# Mutating a nanobody against a staphylococcal fructose transporter

The target was the fructose-specific PTS transporter subunit IIABC from Staphylococcus, possibly just one domain of it. The binding site combined hydrophobic strand residues, a short helical stretch and loops carrying several charged side chains.

Target sequence: MRVTELLTKDTIAMDLMANDKNGVIDELVNQLDKAGKLSDVASFKEAIHNRESQSTTGIGEGIAIPHAKVAAVKSPAIAFGKSKAGVDYQSLDMQPAHLFFMIAAPRRWRPNTSRCFS

Starting nanobody: QVQLVEYGGGSVQAGGYLRLSCVASGSIDSILLAGWYRQAPGKERELVASIINFDITDYADSVKGRFTISRDNAKNTVYLQMNSLKPEDTAVYYCAALVLPGDVSLYWGQGTQVTVSS

Folding the sequences together gives this model.
Amino acid sequence: MRVTELLTKDTIAMDLMANDKNGVIDELVNQLDKAGKLSDVASFKEAIHNRESQSTTGIGEGIAIPHAKVAAVKSPAIAFGKSKAGVDYQSLDMQPAHLFFMIAAPRRWRPNTSRCFS
Amino acid sequence: QVQLVEYGGGSVQAGGYLRLSCVASGSIDSILLAGWYRQAPGKERELVASIINFDITDYADSVKGRFTISRDNAKNTVYLQMNSLKPEDTAVYYCAALVLPGDVSLYWGQGTQVTVSS
Repeated sequence: MRVTELLTKDTIAMDLMANDKNGVIDELVNQLDKAGKLSDVASFKEAIHNRESQSTTGIGEGIAIPHAKVAAVKSPAIAFGKSKAGVDYQSLDMQPAHLFFMIAAPRRWRPNTSRCFS
Repeated sequence: QVQLVEYGGGSVQAGGYLRLSCVASGSIDSILLAGWYRQAPGKERELVASIINFDITDYADSVKGRFTISRDNAKNTVYLQMNSLKPEDTAVYYCAALVLPGDVSLYWGQGTQVTVSS
């Protein structure tokens, strides 16, 4: 599956309402759930938080990439969200994050490329 | 692996125009976001324009209505059309690409100088 197939209209929010990290995660998880991508919302949200607790996915330059690979995901998907004001995501460069790509992958997913999602 | 090379920088008088090009090579099917950042001396690098999936565009408020980002799939090239240039647009402009899934990396070109004189 190509990366362009993972992001669809129903997983795009051009104006996130959230003002903090947990709120951004909640909004993006809700977008994936509304798009029918999750079999267990609470389990997926827990996986996202567990991943964030290891190290921030705020990679800098205004970008964050919360992600999880778990059985609670029915099919691979990306949710995109934009925050105009920016959100403190504890990013590596100490700057707010504005563009968020939440990546949901099933437990046994193999992408079309040779790279595997960790 | 993605390599990015910028073209089209230079000097122009205020009110003029320039078109930047960013030619991408390598694993281009894995590029989710392509964008242009700029950095003026003594300032933080800022995202100027981004394009996701060839059709989802966004702009910094300071350039909205003057700059247009586009992507030519056949040429693997991302463009930034810069109209009505102001001295405040003077900066080094960097092409950037977010590659997903796999090794989460933001790839950068070498940068091209844009100078706008009054």

All structures and outcomes here were predicted by computation, not measured. Numbering runs sequentially along each chain, without an antibody scheme. Each round mutated the reference, meaning the best nanobody so far.

Round 1. S30I+T57G+G102L changed three residues that only grazed the target: S30 near its V3, T57 near M14 and G102 near F117. Predicted affinity was essentially unchanged, so the starting design remained the reference. I30 now touched target R2, V3 and L6, and L102 reached I65, H67, I103 and F117. Lost hydrogen bonds from binder Y37 and N53 may have cancelled those gains.

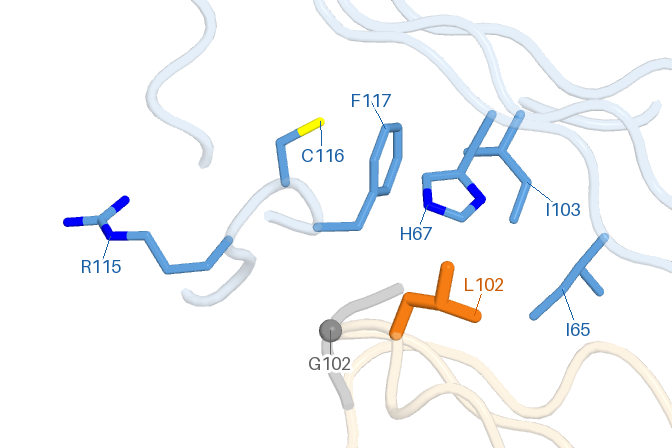
G102L, with the old residue gray, the new one orange and target I65, H67, I103 and F117 blue. In every panel, a dashed line is a polar contact in that particular model; a bond that most other predictions lack is treated as absent in the text.

Round 2. In S50L+D58A+L100Y, S50 had brushed target L99, D58 had formed a salt bridge with K82, and L100 had rested on I103. The variant ranked far lower and had no reliable binding pose. Losing the salt bridge or crowding the interface could have been responsible.

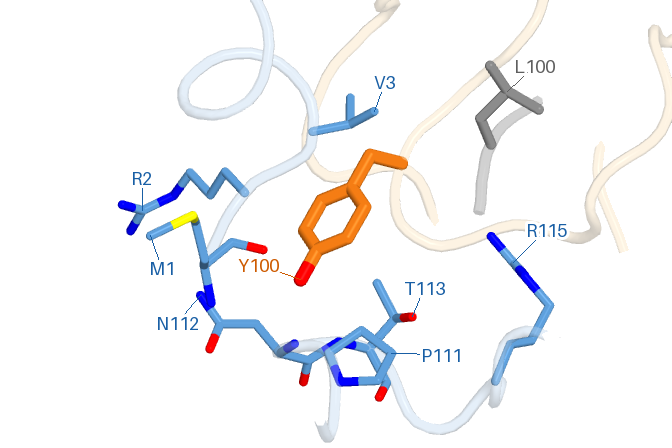
L100Y overlaid on the reference pose, near target V3, P111, N112 and R115.

Round 3. I31T put a smaller, polar side chain where isoleucine had only skimmed target V3. The ranking held steady, and the mutation was dropped. T31 made no lasting contact, suggesting that this position contributed little.

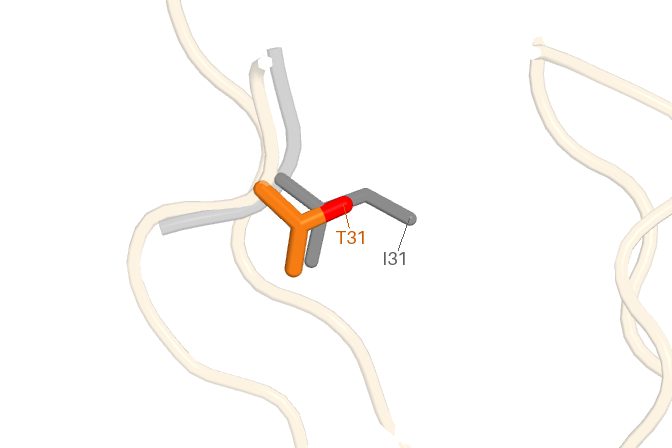
I31T, with no target residue close enough to show.

Round 4. S27N+L106W altered a serine with no regular partner and a leucine lying against target E61 and I63. Predicted affinity decreased sharply. The nanobody could not be placed with confidence, perhaps because tryptophan was too bulky, though its effect was not isolated.

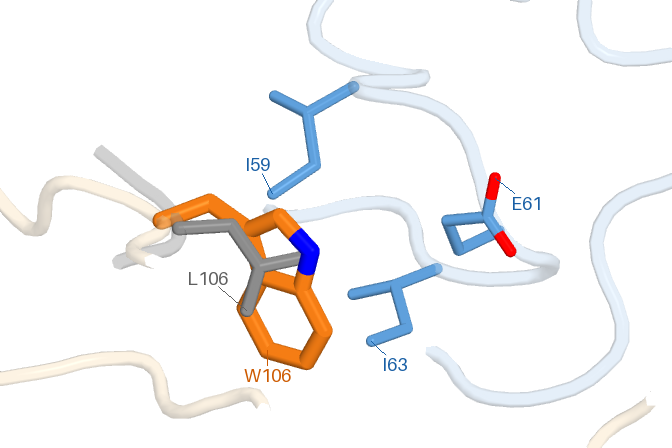
L106W beside target I59, E61 and I63.

Round 5. N53R+L100R introduced two arginines. N53 had hydrogen-bonded to the target backbone at T4 and L7, while L100 had touched I103. The pair ranked lower. R53 kept only the L7 bond, though it still touched T4, and R100 merely grazed V3 and R115. Lost hydrophobic packing at position 100 was a plausible cause.

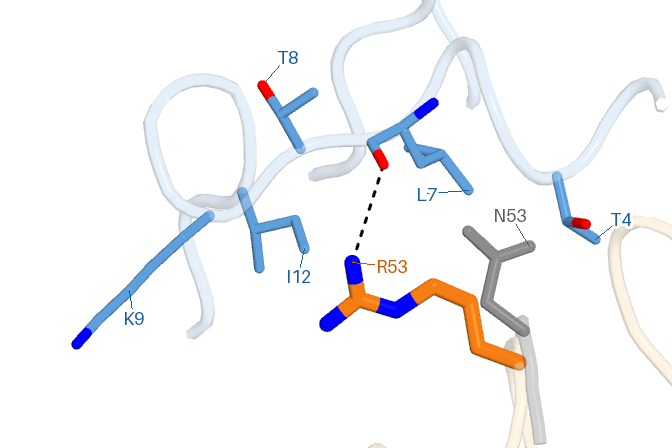
N53R near target T4, L7, T8, K9 and I12.

Round 6. L100R alone replaced the leucine resting on target I103. This ranked far below the reference. The arginine hardly reached I103, consistent with a charge being unwelcome on that nonpolar patch. By comparison, N53R appeared to have softened the damage in round 5.

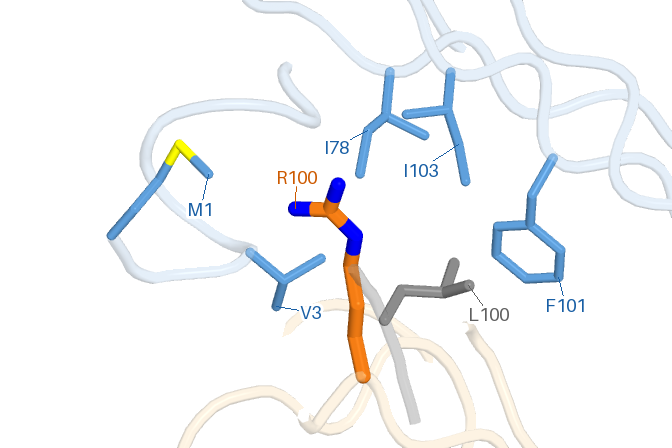
L100R among target V3, I78, F101 and I103.

Round 7. L32H+N53F changed the leucine nestled against target V3, I78 and F101, along with the asparagine bonded to T4 and L7. Predicted affinity decreased steeply, and no dependable pose emerged. Polar histidine may have suited the hydrophobic cluster poorly, or phenylalanine may have been too large.

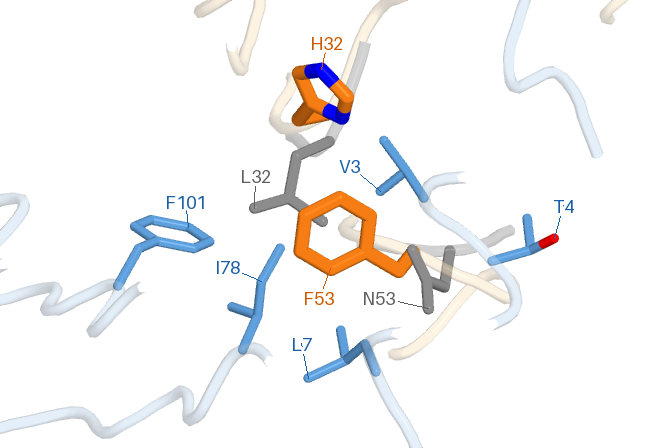
L32H+N53F with target V3, T4, L7, I78 and F101.

Round 8. N53P exchanged the same asparagine, with its hydrogen bonds to target T4 and L7, for proline. It ranked higher and became the reference. P53 sat against V3 and L7, while binder I52 gained contact with target I12, and F54 with T4 and L7. Proline restricts backbone motion and may have held CDR2 in a shape that fitted more closely.

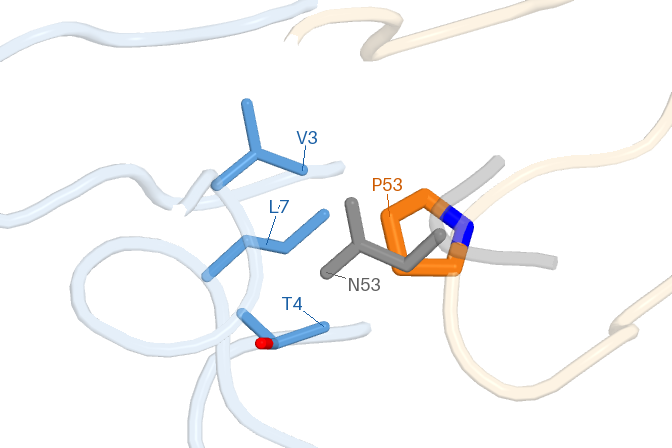
N53P beside target V3, T4 and L7.

Round 9. I56M+L98W+L106H replaced three aliphatic residues: I56 on target I12 and M14, L98 on F101, and L106 on E61 and I63. A large decrease in predicted affinity followed. With no trustworthy pose, crowding by W98 and poorer packing by H106 both remained possible explanations.

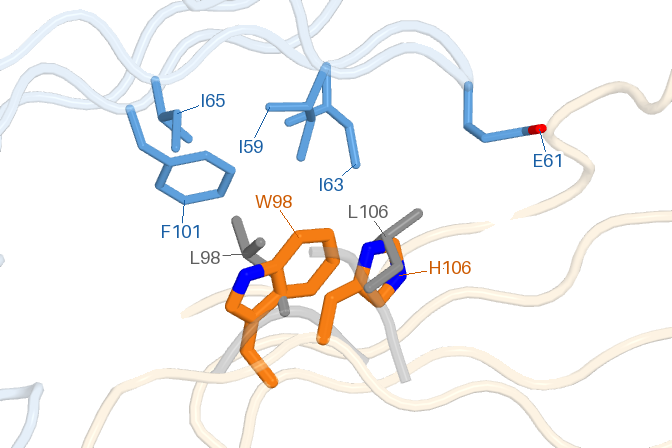
L98W+L106H overlaid on the reference pose, with target E61, I63, I65 and F101.

Round 10. V104I added one carbon to a side chain touching target I65. It ranked level with the reference, so valine stayed. I104 reached both I65 and I103, and binder L100 picked up target V3, but the extra contacts brought no evident benefit.

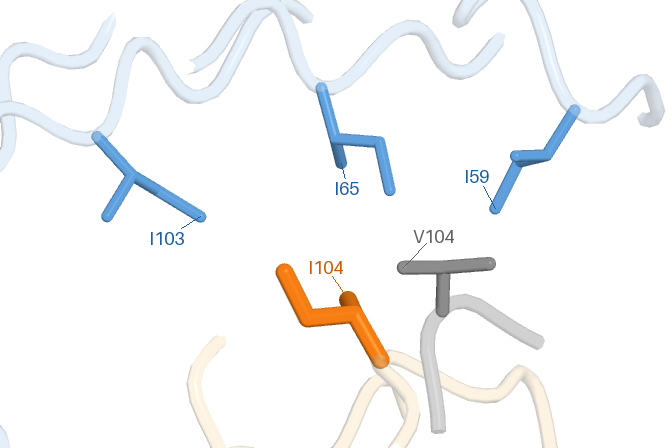
V104I near target I59, I65 and I103.

Round 11. In D29W+P53F+L106K, D29 had lacked a steady partner, P53 had touched target V3 and L7, and L106 had covered E61 and I63. The combination ranked much lower, with its pose uncertain. Any attraction between lysine and E61 was apparently insufficient, and losing either proline or leucine could have mattered.

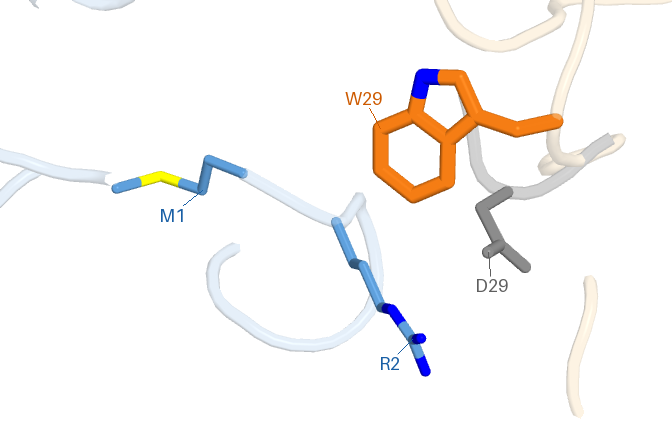
D29W overlaid on the reference pose, beside target M1 and R2.

Round 12. F54H+I56V modified CDR2, where F54 had lain across target T4, L7, T8, K9 and I12, and I56 had touched I12 and M14. Predicted affinity increased, and both mutations were kept. H54 hydrogen-bonded to the backbone of T4 and L7, as N53 once had, while V56 retained M14. A ring able to satisfy those backbone groups probably helped, although the two mutations were not tested separately.

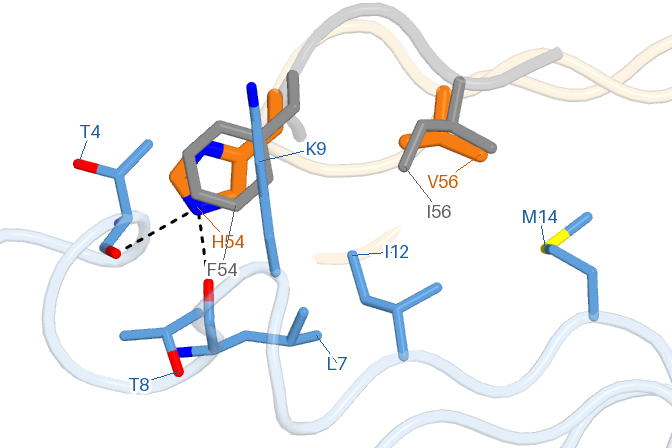
F54H+I56V with target T4, L7, T8, K9, I12 and M14.

Round 13. G102D placed a negative charge where glycine had made no consistent contact. The ranking barely moved, and the reference kept glycine. D102 touched target R115 without forming a salt bridge, which may explain the lack of gain.

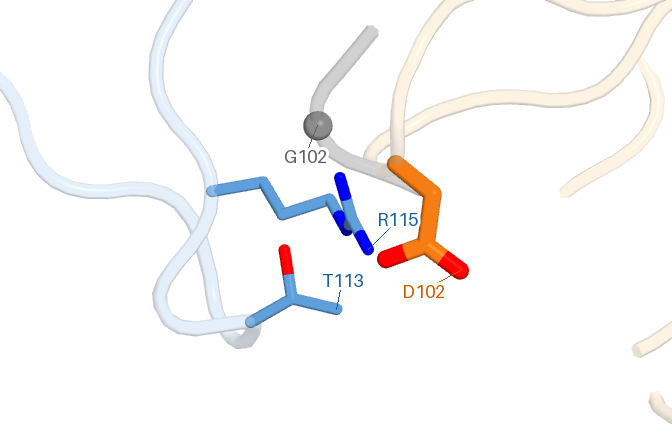
G102D near target T113 and R115.

Round 14. L32N+P53S+L106Y added polar groups at three contacts: L32 on target V3, I78 and F101, P53 on V3, T4 and L7, and L106 on E61 and I63. Predicted affinity decreased greatly. No convincing pose was found, plausibly because hydrophobic packing was disturbed in all three CDRs at once.

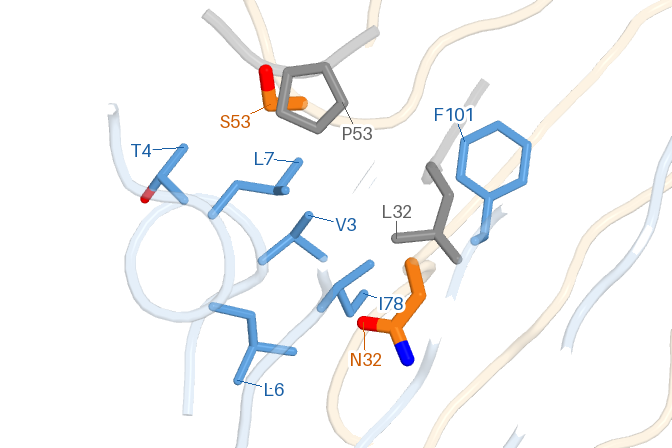
L32N+P53S among target V3, T4, L7, I78 and F101.

Round 15. I31R+L32F enlarged both the residue skimming target V3 and the leucine against V3, I78 and F101. The variant ranked about the same and was set aside. R31 remained peripheral, while F32 kept leucine's partners and added L6 and L7. Position 32 therefore seemed to tolerate a larger side chain that stayed hydrophobic.

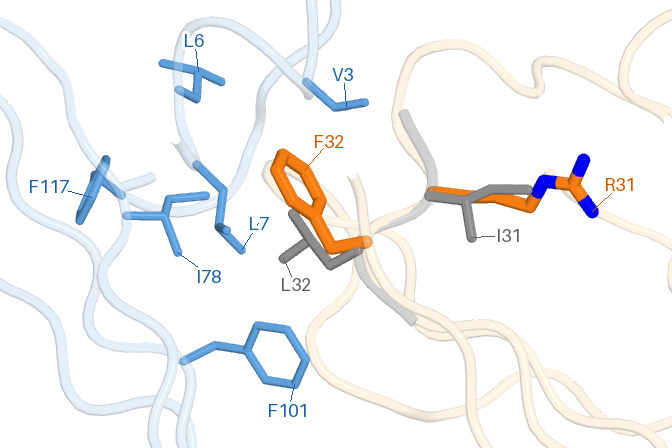
I31R+L32F with target V3, L6, L7, I78 and F101.

Round 16. L33I+H54W changed a leucine on target F101 and the histidine bonded to T4 and L7. This design ranked lower. I33 still touched F101, but W54 kept only the hydrogen bond to L7. The missing T4 bond was a possible cause, as was the altered branching at position 33.

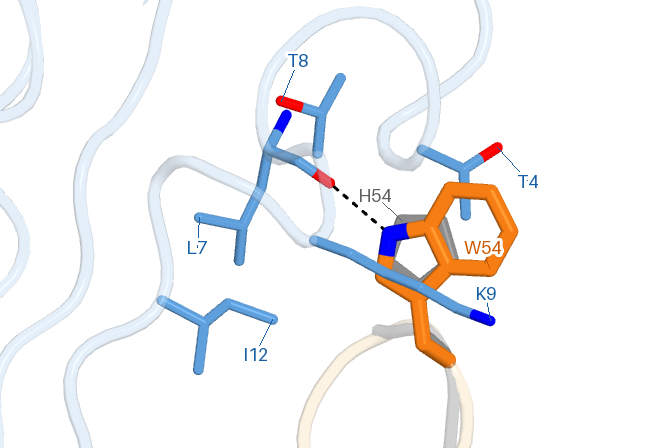
H54W beside target T4, L7, T8, K9 and I12.

Round 17. L33V+H54D put smaller residues at the same positions, facing target F101 and the T4 and L7 backbone. Here predicted affinity decreased sharply. V33 still reached F101, but D54 lost both hydrogen bonds and only brushed K9. Binder I52 and D58 also lost contact with target I12 and M14, respectively. Aspartate cannot normally donate a side-chain hydrogen bond, which probably contributed.

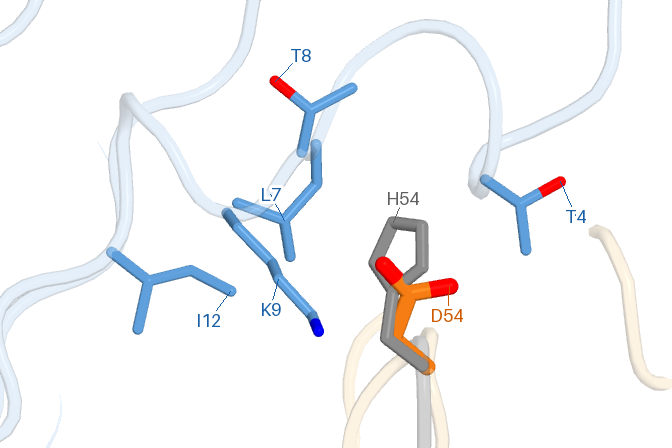
H54D beside target T4, L7, T8, K9 and I12.

Round 18. P101S+G102D+V104T made CDR3 more polar. In the current reference, P101 and G102 had no stable contacts, while V104 touched target I65 and I103. The variant ranked higher and became the reference. D102 formed a salt bridge with target R110, S101 grazed P111, T104 kept I65, and binder L100 gained target I78. Since G102D alone had been neutral, its neighbours may have let the loop bring aspartate to R110.

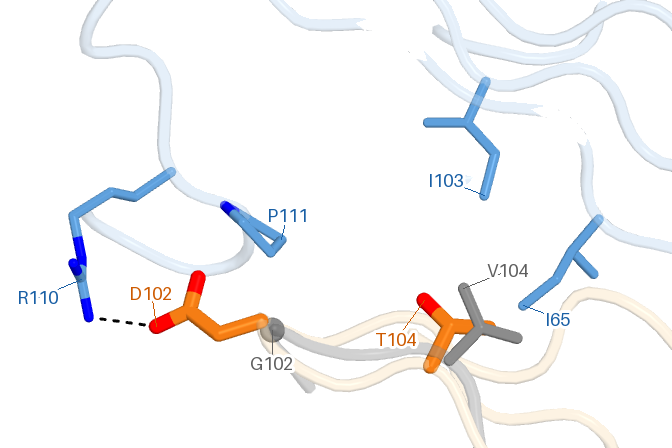
G102D+V104T with target I65, I103, R110 and P111.

The best design overall carried N53P+F54H+I56V+P101S+G102D+V104T. It ranked far higher than the starting nanobody, and its interface was predicted with confidence.

Final nanobody: QVQLVEYGGGSVQAGGYLRLSCVASGSIDSILLAGWYRQAPGKERELVASIIPHDVTDYADSVKGRFTISRDNAKNTVYLQMNSLKPEDTAVYYCAALVLSDDTSLYWGQGTQVTVSS

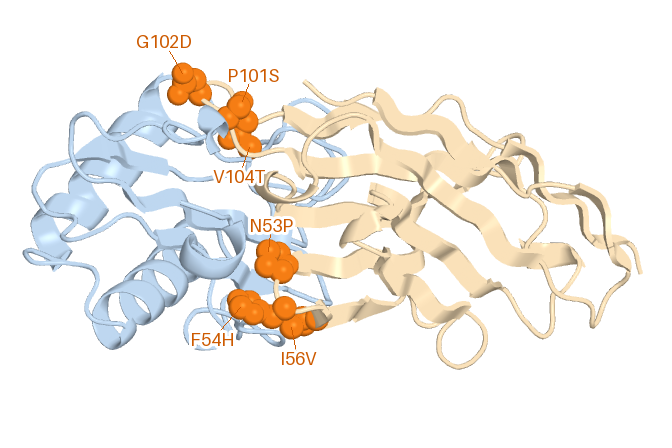
The final complex, with the target pale blue, the nanobody pale orange and mutated side chains as orange spheres.

The predictions favored a binder that covered the target's hydrophobic centre with nonpolar side chains. Binder L32, L33, I52 and L98 surrounded target F101, L100 met V3, I78 and P111, and L106 lay on E61 and I63. Along the target stretch from V3 to M14, the preferred CDR2 had proline at 53, a hydrogen-bonding histidine at 54 and a compact valine at 56.

Around that centre, the best model paired opposite charges: binder D29 with target R2, R45 with E61, D58 with K82, D61 with K84, and D102 with R110, the last alongside small polar residues at 101 and 104. Binder Y37 added a hydrogen bond to the backbone of target E61.

The clearest thing to avoid in these predictions was arginine at binder position 100. Variants with polar residues at 32, phenylalanine at 53, or replacements for H54 or L106 also ranked lower, though each carried other mutations too. Added contacts alone often left predicted affinity unchanged, whereas the gains came with closer CDR2 packing, hydrogen bonds to the target backbone and a well-placed salt bridge.